Researcher: An arginine on a helix of the target, the RNA polymerase sigma-70 factor from Chitinophagaceae, sits amid acidic and hydrophobic residues. The binder facing it is an antibody Fv, numbered sequentially along each chain.

The target is: MKEEGIISEDAYAVRLQQGDELAFRYVMDRYFAIITSFTKRILSDKAAAEDIAEEAFIKLWQHHVNVSTFQSIKAFLYITAKNGCLNQLRQEKNLERRHQDYTTRMDQEMNFIENEIIRAEVKAEIYKAVSLLPEKMQQVFRLGFIEGLPNREIARLLGISVNTIKAQKSRAMELVKEKLQGKDIYPLAIILLSLLNK

The starting design is: VH: EVQLVQSGAEVKKPGESLKISCKGSGYRFTYYAYGWVRQMPGKGLEWMGYINLVLSEIRYSEKFKVQVTISADKSISTAYLQWSSLKASDTAMYYCARKPLFKPEPQAYDVWGQGTLVTVSS VL: DIVMTQTPLSLSVTPGQPASISCRSSQSLLFSEGKSQLHWYLQKPGQSPQLLIYEASNRFSGVPDRFSGSGSGTDFTLKISRVEAEDVGVYYCMQDIQFPYTFGQGTKVEIK

Predicted structure:
């Protein structure tokens, strides 16, 4: 978890969940151009692309109680915009047979975006699980797996033996996996945790 | 043409009710917030509150929150300001204004109604 | 409540001369990306207010380039490089960073 920048974003994400109009403006400042650029890359009708982007933000607001992090806000916006573009392209297929190329490109763009969104959600669940560990174990997990420090450096920083660090890293990983078990994202979480354990 | 058209001037007695209207045209009515601004004779502008149709939210300045009700009817693109019991001190010009919520439009009160003069005298 | 203080409250200007109006807020109006939530309005005699400048320095569509806004945080200035007869009226600053939204007292601009 980063210090000052993440706290500011987290504060606005919580305020959006609570229905704060300033938080909505903050999210617009951060994502409106990005989402509009996405819909305009997919659709030839620029007015429809703008409408779809605007509707995605309206829907985000209508569901504000269900989002609490910028990762979930980003995921919501991209998924909602994707679905709007798909619906628009289906309506347009009666008029143009050439839209097959757009569908293929949209699938490629959506696969990339979906993978980033899924990865962000999986990371959020992992960090929640880490937050439930004993405090010293949280430090070991962050320093070893998130920041990538060698065990010797972690031992020096925390004032404990390298063997203790190895044992705590192993136990922390086991406990994180246990807390994630049964969640829909568990298979992806195991893959991501194996990448962190390199 | 983007415009806000307010209902006509009103002459009332203390204790009477009143509902004044602000009708938007030439744009998508439900994508904006609608503020009400009071101007007492010879005085400056006072923000009374707004209804935000994007956020489904109504906010009042504390000074006005017991005295008026803000509402809207989306089906006829109209916002309302309403008193249940007028006082002589409610004599003023009342403006409505819209505030865009989406870029690239400026997020400030960019279009104003012509005003509704309300006169309350015994 | 954020108090908006304008100076001067009245200004008499010879046509073609510059005019400058100050607005000071009791709290910072800074928002994300360095933008200040401060807007300038003109109410011409017998008319409703009209937007001139939004977010401290952005000229609204159709506003002549002789109008400019500057400032950040708590201190803001509206300048008219060469006042014309059509610029007569009352100028208001307004903040919309915090409920309730508030206006300055107004600055009446007249032609000598």
């Amino acid at each position: 978890m980063k210090e000052e920048g993440i706290i500011s974003e987290d504060a606005y994400a919580v305020r959006l969940q609570q229905g704060d109009e300033l938080a909505f403006r903050y999210v617009m400042d951060r994502y409106f151009a990005i989402i509009t650029s996405f819909t305009k890359r997919i659709l030839s009708d620029k007015a429809a692309a703008e409408d779809i982007a605007e509707e995605a933000f309206i829907k985000l607001w209508q569901h504000h109680v269900n989002v609490s992090t910028f990762q979930s806000i980003k995921a919501f916006l991209y998924i909602t915009a994707k679905n709007g573009c798909l619906n628009q392209l289906r309506q347009e297929k009666n008029l143009e047979r050439r839209h097959q190329d757009y569908t293929t490109r949209m699938d490629q763009e959506m696969n990339f975006i979906e993978n980033e969104i899924i990865r962000a959600e999986v990371k959020a669940e992992i960090y929640k699980a880490v937050s439930l560990l004993p405090e010293k174990m949280q430090q070991v997990f962050r320093l070893g797996f998130i920041e990538g420090l060698p065990n010797r450096e972690i031992a020096r920083l925390l004032g404990i033996s390298v063997n203790t660090i190895k044992a705590q890293k192993s136990r922390a990983m086991e406990l994180v996996k246990e807390k994630l078990q049964g969640k829909d994202i568990y298979p992806l979480a195991i893959i991501l945790l194996s990448l962190l354990n390199k | 043409e983007v415009q806000l058209v307010q209902s006509g001037a009103e002459v009332k007695k203390p204790g009477e009710s009143l509902k004044i209207s602000c009708k938007g045209s030439g744009y998508r009515f439900t994508y904006y917030a609608y503020g009400w601004v009071r101007q007492m004779p010879g005085k400056g502008l006072e923000w009374m509150g707004y209804i935000n149709l994007v956020l489904s939210e109504i906010r009042y300045s504390e000074k006005f929150k017991v005295q008026v009700t803000i509402s809207a009817d989306k089906s006829i693109s109209t916002a309302y300001l309403q008193w249940s019991s007028l006082k002589a001190s409610d004599t003023a010009m009342y403006y409505c204004a819209r505030k865009p919520l989406f870029k690239p439009e400026p997020q400030a009160y960019d279009v104003w109604g012509q005003g509704t003069l309300v006169t309350v005298s015994s | 409540d954020i108090v908006m203080t304008q100076t001067p409250l009245s200004l008499s200007v010879t046509p073609g001369q510059p005019a400058s109006i100050s607005c000071r807020s009791s709290q910072s109006l800074l928002f994300s990306e360095g933008k200040s939530q401060l807007h300038w309005y003109l109410q011409k005699p017998g008319q409703s207010p009209q937007l001139l400048i939004y977010e401290a320095s952005n000229r609204f569509s159709g506003v002549p380039d002789r109008f400019s806004g500057s400032g950040s945080g708590t201190d803001f200035t509206l300048k008219i490089s060469r006042v014309e007869a059509e610029d007569v009226g009352v100028y208001y600053c307004m903040q919309d960073i915090q409920f309730p939204y508030t206006f300055g007292q107004g600055t009446k601009v007249e032609i000598k």

Modeller: That is target Arg25. Every structure and outcome here reflects a computed picture of the interface, with no laboratory measurement behind it.

Researcher: How would you tag heavy-chain F102Y/K103G: better, worse or tie?

Modeller: Worse than the start, by prediction. In CDR-H3, Phe102 rests against target Met28, Phe32, Glu54 and Ile58, while Lys103 touches target Phe32 and forms a salt bridge with Asp29. The edits add a hydroxyl and remove the lysine side chain. The variant has no reliable pose, and neither edit can be blamed alone.

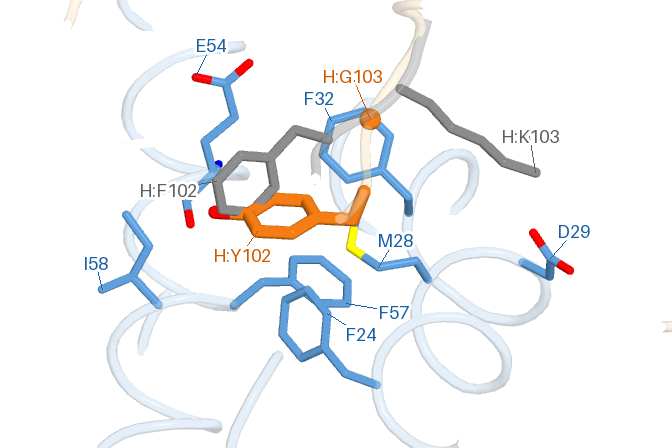
Heavy-chain F102Y/K103G is laid onto the earlier pose near target Met28, Asp29, Phe32 and Ile58, with old side chains gray, new ones orange and target residues blue. Only one of the repeated predictions is pictured each time, with dashes for its possible hydrogen bonds; the text counts only contacts that most of the models share.

Researcher: Which direction does affinity move with light-chain K35H?

Modeller: Downward, in the prediction. Lys35 in CDR-L1 pairs with target Asp29. Histidine is shorter and mostly neutral, so it probably cannot keep that salt bridge, though its placement is uncertain.

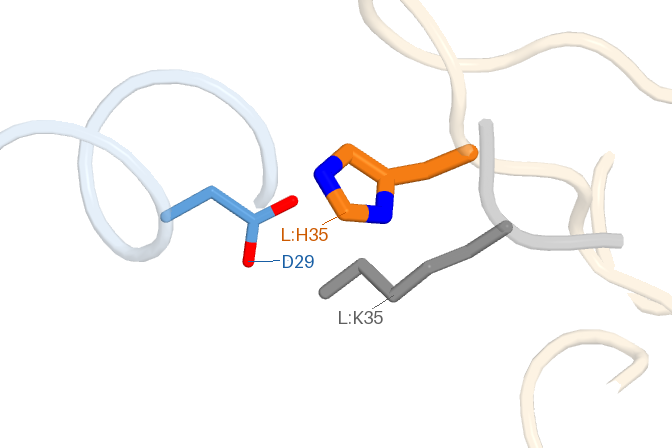
Light-chain K35H is shown with target Asp29.

Researcher: Up, down or flat: how does heavy-chain L55Y affect binding?

Modeller: Down, as modelled. Leu55 in CDR-H2 nestles against target Glu21, Phe24 and Trp61, with a backbone hydrogen bond to Trp61. Tyrosine may be too bulky there, but no dependable structure emerges to confirm it.

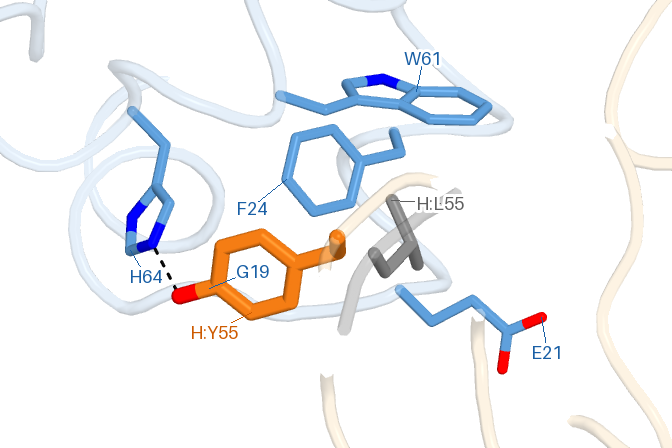
Heavy-chain L55Y is shown with target Glu21, Phe24 and Trp61.

Researcher: Is heavy-chain L55Y/light-chain F31L an upgrade?

Modeller: No, a predicted downgrade, with an unresolved pose. Light-chain Phe31 in CDR-L1 lies against target Tyr12, Leu22, Arg25 and Tyr26, and leucine would offer them less flat surface. Since L55Y already loses alone, the effect of F31L is unclear.

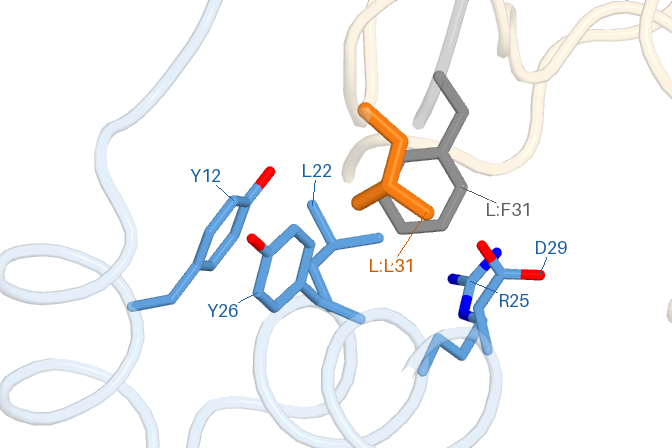
Light-chain F31L is shown with target Tyr12, Leu22, Arg25 and Tyr26.

Researcher: What happens to affinity with heavy-chain K103M?

Modeller: Predicted affinity falls. Methionine keeps a long chain that could cover target Phe32, but lacks the charge for Asp29. It cannot be placed with confidence, so I can only infer that the salt bridge matters in this starting interface.

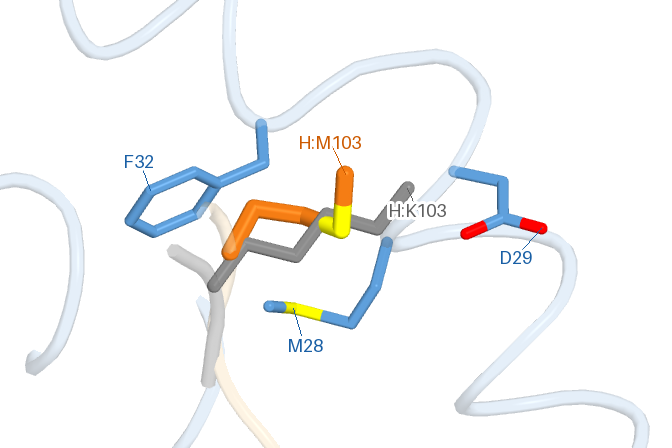
Heavy-chain K103M is shown with target Met28, Asp29 and Phe32.

Researcher: Better, worse or tie for heavy-chain R28Y?

Modeller: Worse, as computed. Arg28 in CDR-H1 makes a salt bridge with target Glu55. Neutral tyrosine cannot supply that attraction, a plausible cause, although its own contacts are undetermined.

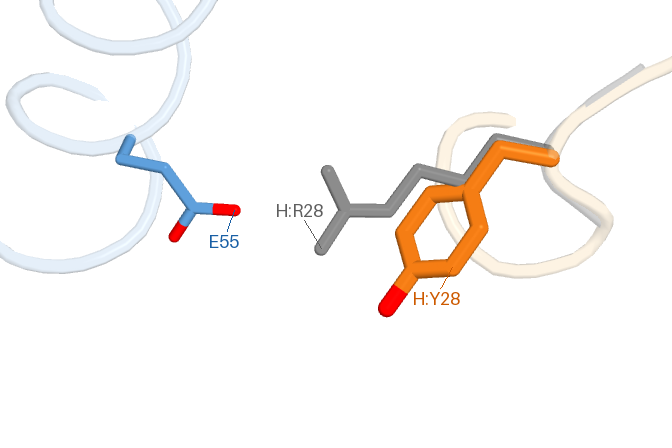
Heavy-chain R28Y is laid onto the earlier pose beside target Glu55.

Researcher: Which way does affinity go with light-chain F31Y?

Modeller: Downward, by prediction, and the binding position becomes uncertain. The ring that meets target Tyr12, Leu22, Arg25 and Tyr26 gains only a hydroxyl. That patch may lack room for it, or a partner to repay the cost of shedding its water.

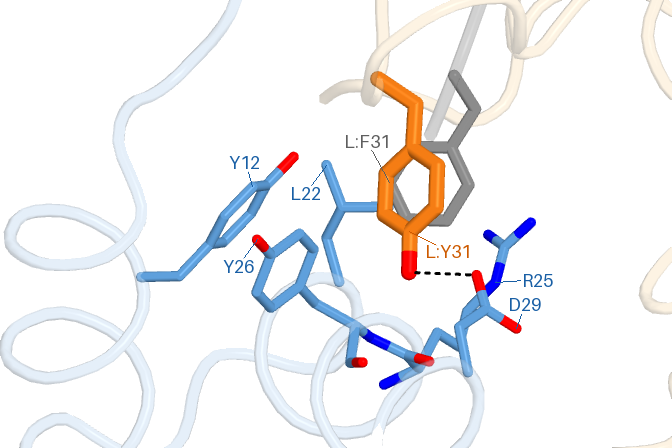
Light-chain F31Y is shown with target Tyr12, Leu22, Arg25 and Tyr26.

Researcher: Is binding up, down or flat with heavy-chain L55V/light-chain F31D?

Modeller: Down, as modelled, so the start remains the best design so far. Valine has less reach toward target Phe24 and Trp61, and aspartate puts a charge where a ring met target Leu22 and Tyr26. Either could hurt, and there is no trustworthy pose to help separate them.

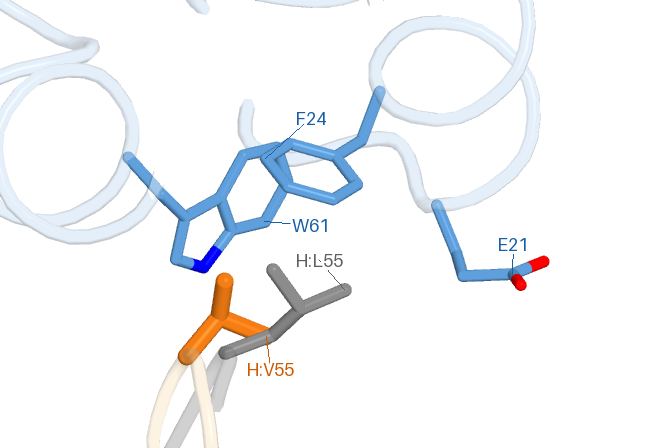
Heavy-chain L55V is laid onto the earlier pose near target Glu21, Phe24 and Trp61.

Researcher: Is light-chain Q37L an upgrade?

Modeller: Yes, a predicted upgrade, and it is carried forward. Gln37 in CDR-L1 hydrogen-bonds to target Arg25, whereas leucine leans against it. Heavy-chain Gln107 now also packs against that arginine and hydrogen-bonds to it. Light-chain Ser32 loses its hydrogen bond to target Asp29, and light-chain Asp96 its backbone bond to Arg25. Arginine has a greasy stem as well as a charged tip, and the new arrangement may suit both better.

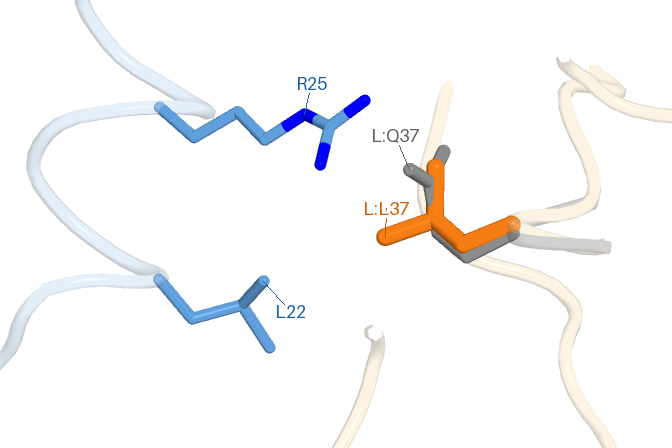
Light-chain Q37L is shown near target Leu22 and Arg25, with the old binder laid onto the new pose.

Researcher: What happens to affinity when heavy-chain E57V is added?

Modeller: Computed affinity rises, making this the best design so far. Glu57 in CDR-H2 only grazes target Gly19 and Glu21, while valine settles against Glu21. Heavy-chain Tyr50 gains a hydrogen bond to that glutamate, heavy-chain Arg59 gains a salt bridge to it, and heavy-chain Val54 meets target Ile58. Removing an acid next to an acid probably lets these partners close in.

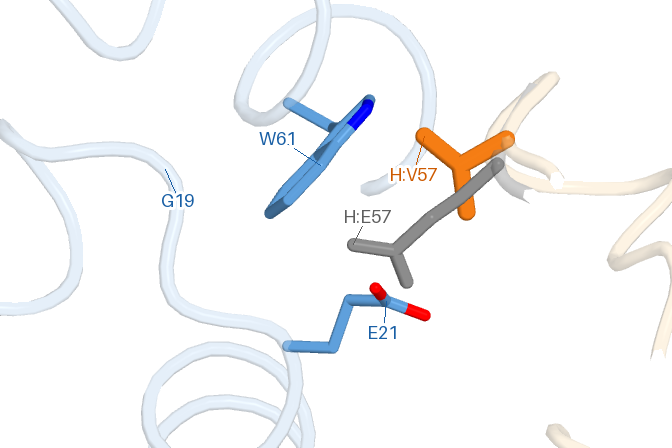
Heavy-chain E57V is shown with target Gly19, Glu21 and Trp61.

Researcher: Against that design, is heavy-chain K103E better, worse or a tie?

Modeller: A predicted tie, so lysine stays. In this background Lys103 touches target Phe32 without bridging to Asp29. Glutamate keeps the Phe32 contact but brings like charge near Asp29, and heavy-chain Gln107 loses a hydrogen bond to target Arg25. The interface now seems less dependent on the charge at this position.

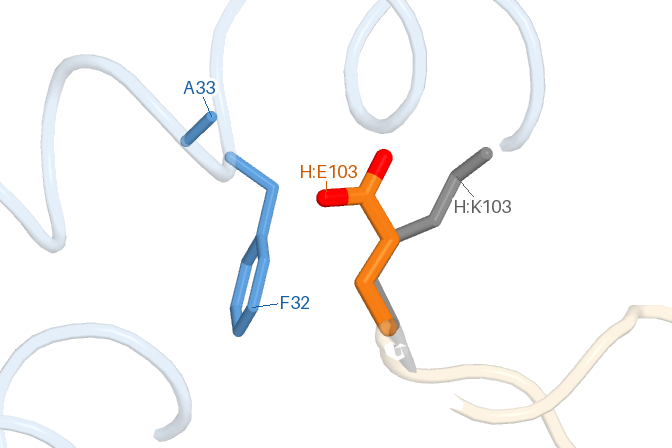
Heavy-chain K103E is shown near target Phe32 and Ala33, with the old binder laid onto the new pose.

Researcher: Where does affinity move with heavy-chain K103W?

Modeller: It is expected to stay about where it is, and the edit is left behind. Tryptophan covers target Phe32 as lysine does, and heavy-chain Tyr50 adds packing against target Glu21. The larger surface is apparently accommodated without benefit.

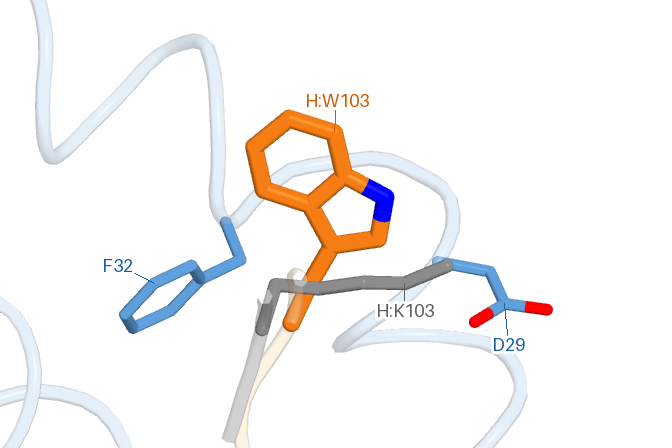
Heavy-chain K103W is shown with target Asp29 and Phe32.

Researcher: Up, down or flat for heavy-chain Y50R?

Modeller: Flat, as modelled, so Tyr50 remains in CDR-H2. Its hydrogen bond to target Glu21 becomes a salt bridge, while heavy-chain Val57 and Leu101 gain contact with target Trp61 and Phe24, respectively. With heavy-chain Arg59 already paired to Glu21, another positive charge may add little.

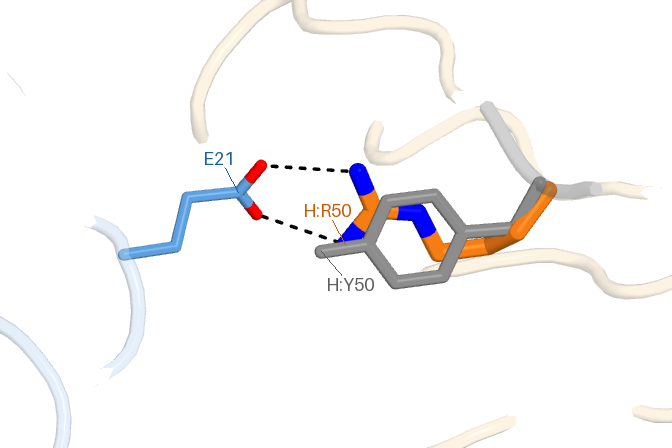
Heavy-chain Y50R is shown with target Glu21.

Researcher: Is light-chain F31S an upgrade?

Modeller: No, a large predicted downgrade, and phenylalanine is retained. Small, polar serine cannot span target Tyr12, Leu22, Arg25 and Tyr26 as the ring does, and no convincing complex emerges. Together with F31Y, this suggests that the patch needs a broad, wholly nonpolar side chain.

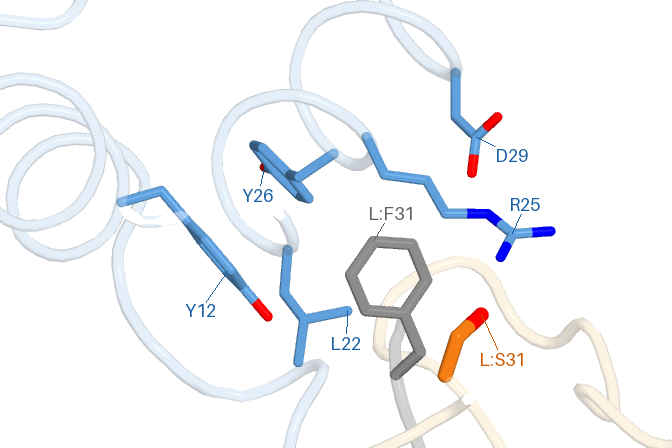
Light-chain F31S is shown with target Tyr12, Leu22, Arg25 and Tyr26.

Researcher: What happens to affinity with heavy-chain K99Y/L101V?

Modeller: Predicted affinity rises, and both CDR-H3 edits join the best design so far. Lys99 holds a positive charge near target Arg25, whereas tyrosine hydrogen-bonds to it. Heavy-chain residue 101 merely brushes target Phe24 and Met28, as either leucine or valine. Relief of repulsion is a reasonable explanation, but the gain belongs to the pair, since neither edit appears alone.

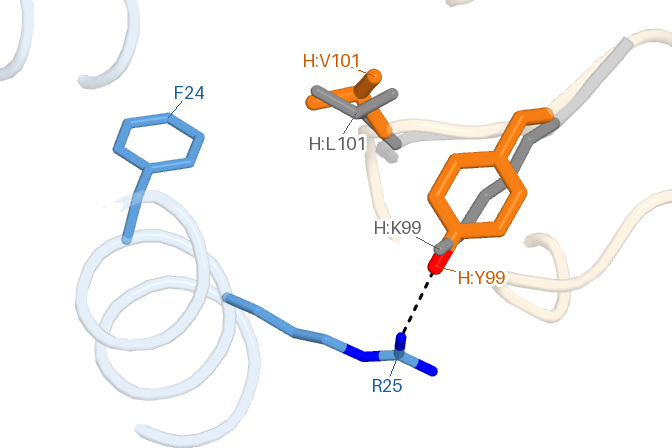
Heavy-chain K99Y/L101V is shown with target Phe24 and Arg25.

Researcher: Which tag fits heavy-chain Y31R: better, worse or tie?

Modeller: Tie, by prediction, so it is not adopted. Tyr31 in CDR-H1 rests against target Glu54, and arginine forms a salt bridge there instead. Charged groups give up favorable contact with water when they pair, which may explain the even trade.

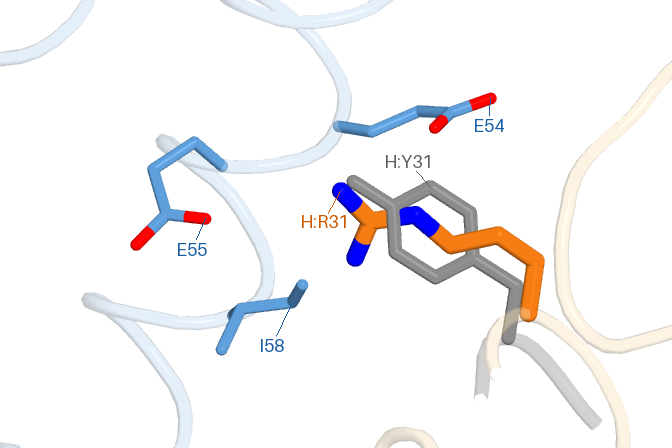
Heavy-chain Y31R is shown with target Glu54, Glu55 and Ile58.

Researcher: Which direction does affinity take with heavy-chain Y99L/K103Y?

Modeller: Computed affinity stays roughly put, and neither edit is kept. Leu99 gives up the hydrogen bond to target Arg25 and finds no consistent contact. Tyr103 preserves packing with target Met28 and Phe32, and replaces the Asp29 salt bridge with packing and a hydrogen bond. Light-chain Phe31 and Lys35 also gain packing against Asp29. The changes may offset each other, or avoiding positive charge at heavy-chain 99 may matter more than the hydrogen bond.

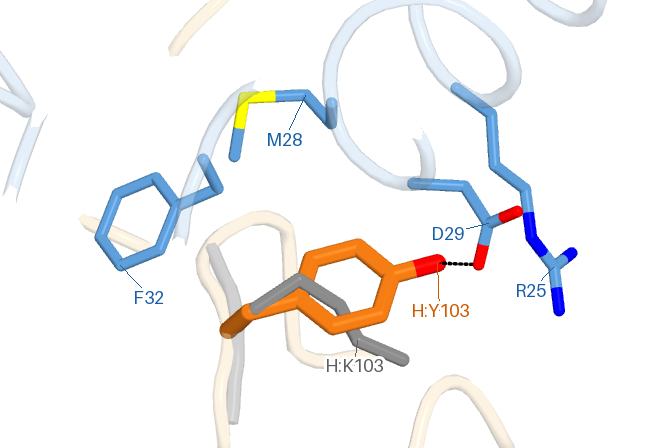
Heavy-chain K103Y is shown with target Arg25, Met28, Asp29 and Phe32.

Researcher: Which design ranks best overall?

Modeller: The one with light-chain Q37L and heavy-chain E57V/K99Y/L101V. It is predicted to be far better than the start, with a confidently modelled interface.

Its sequence is: VH: EVQLVQSGAEVKKPGESLKISCKGSGYRFTYYAYGWVRQMPGKGLEWMGYINLVLSVIRYSEKFKVQVTISADKSISTAYLQWSSLKASDTAMYYCARYPVFKPEPQAYDVWGQGTLVTVSS VL: DIVMTQTPLSLSVTPGQPASISCRSSQSLLFSEGKSLLHWYLQKPGQSPQLLIYEASNRFSGVPDRFSGSGSGTDFTLKISRVEAEDVGVYYCMQDIQFPYTFGQGTKVEIK

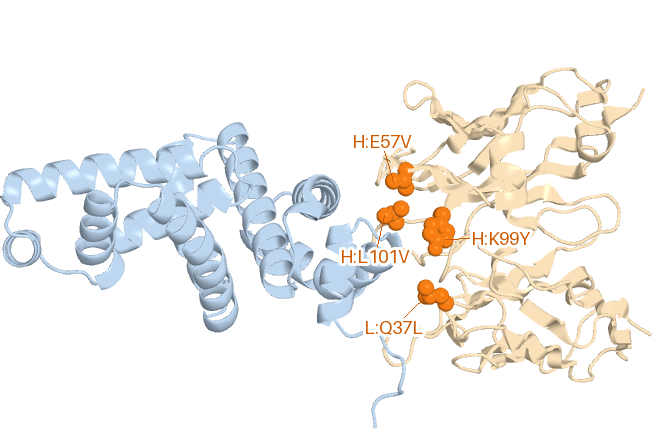
The whole final complex shows the target in pale blue, the binder in pale orange and the side chains that differ from the start as orange spheres.

Researcher: What does this target want from a binder?

Modeller: The predictions favor surrounding target Arg25 with mixed chemistry: nonpolar packing from light-chain Phe31 and Leu37, hydrogen bonds from heavy-chain Tyr99 and Gln107, and salt bridges from light-chain Glu55 and Asp96. Target Glu21 suits a hydrogen-bond donor at heavy-chain 50 and a positive charge at heavy-chain 59, with a small nonpolar residue at heavy-chain 57.

On the hydrophobic patches, they favor light-chain Phe31 against target Tyr12, Leu22 and Tyr26, and heavy-chain Leu55 against target Phe24 and Trp61. Heavy-chain Phe102 covers target Met28 and Ile58, though it is never edited alone. Positive side chains are preferred at light-chain 35, facing target Asp29, and heavy-chain 28, which ends up paired with target Asp51. Heavy-chain 103 is sensitive in the starting design but accepts varied side chains against target Phe32 in the higher-ranked ones.

The predictions argue against tyrosine at heavy-chain 55 and against replacing light-chain Phe31, especially with serine. They also favor designs without an acid at heavy-chain 57 or a base at heavy-chain 99, where each would face its own charge on the target.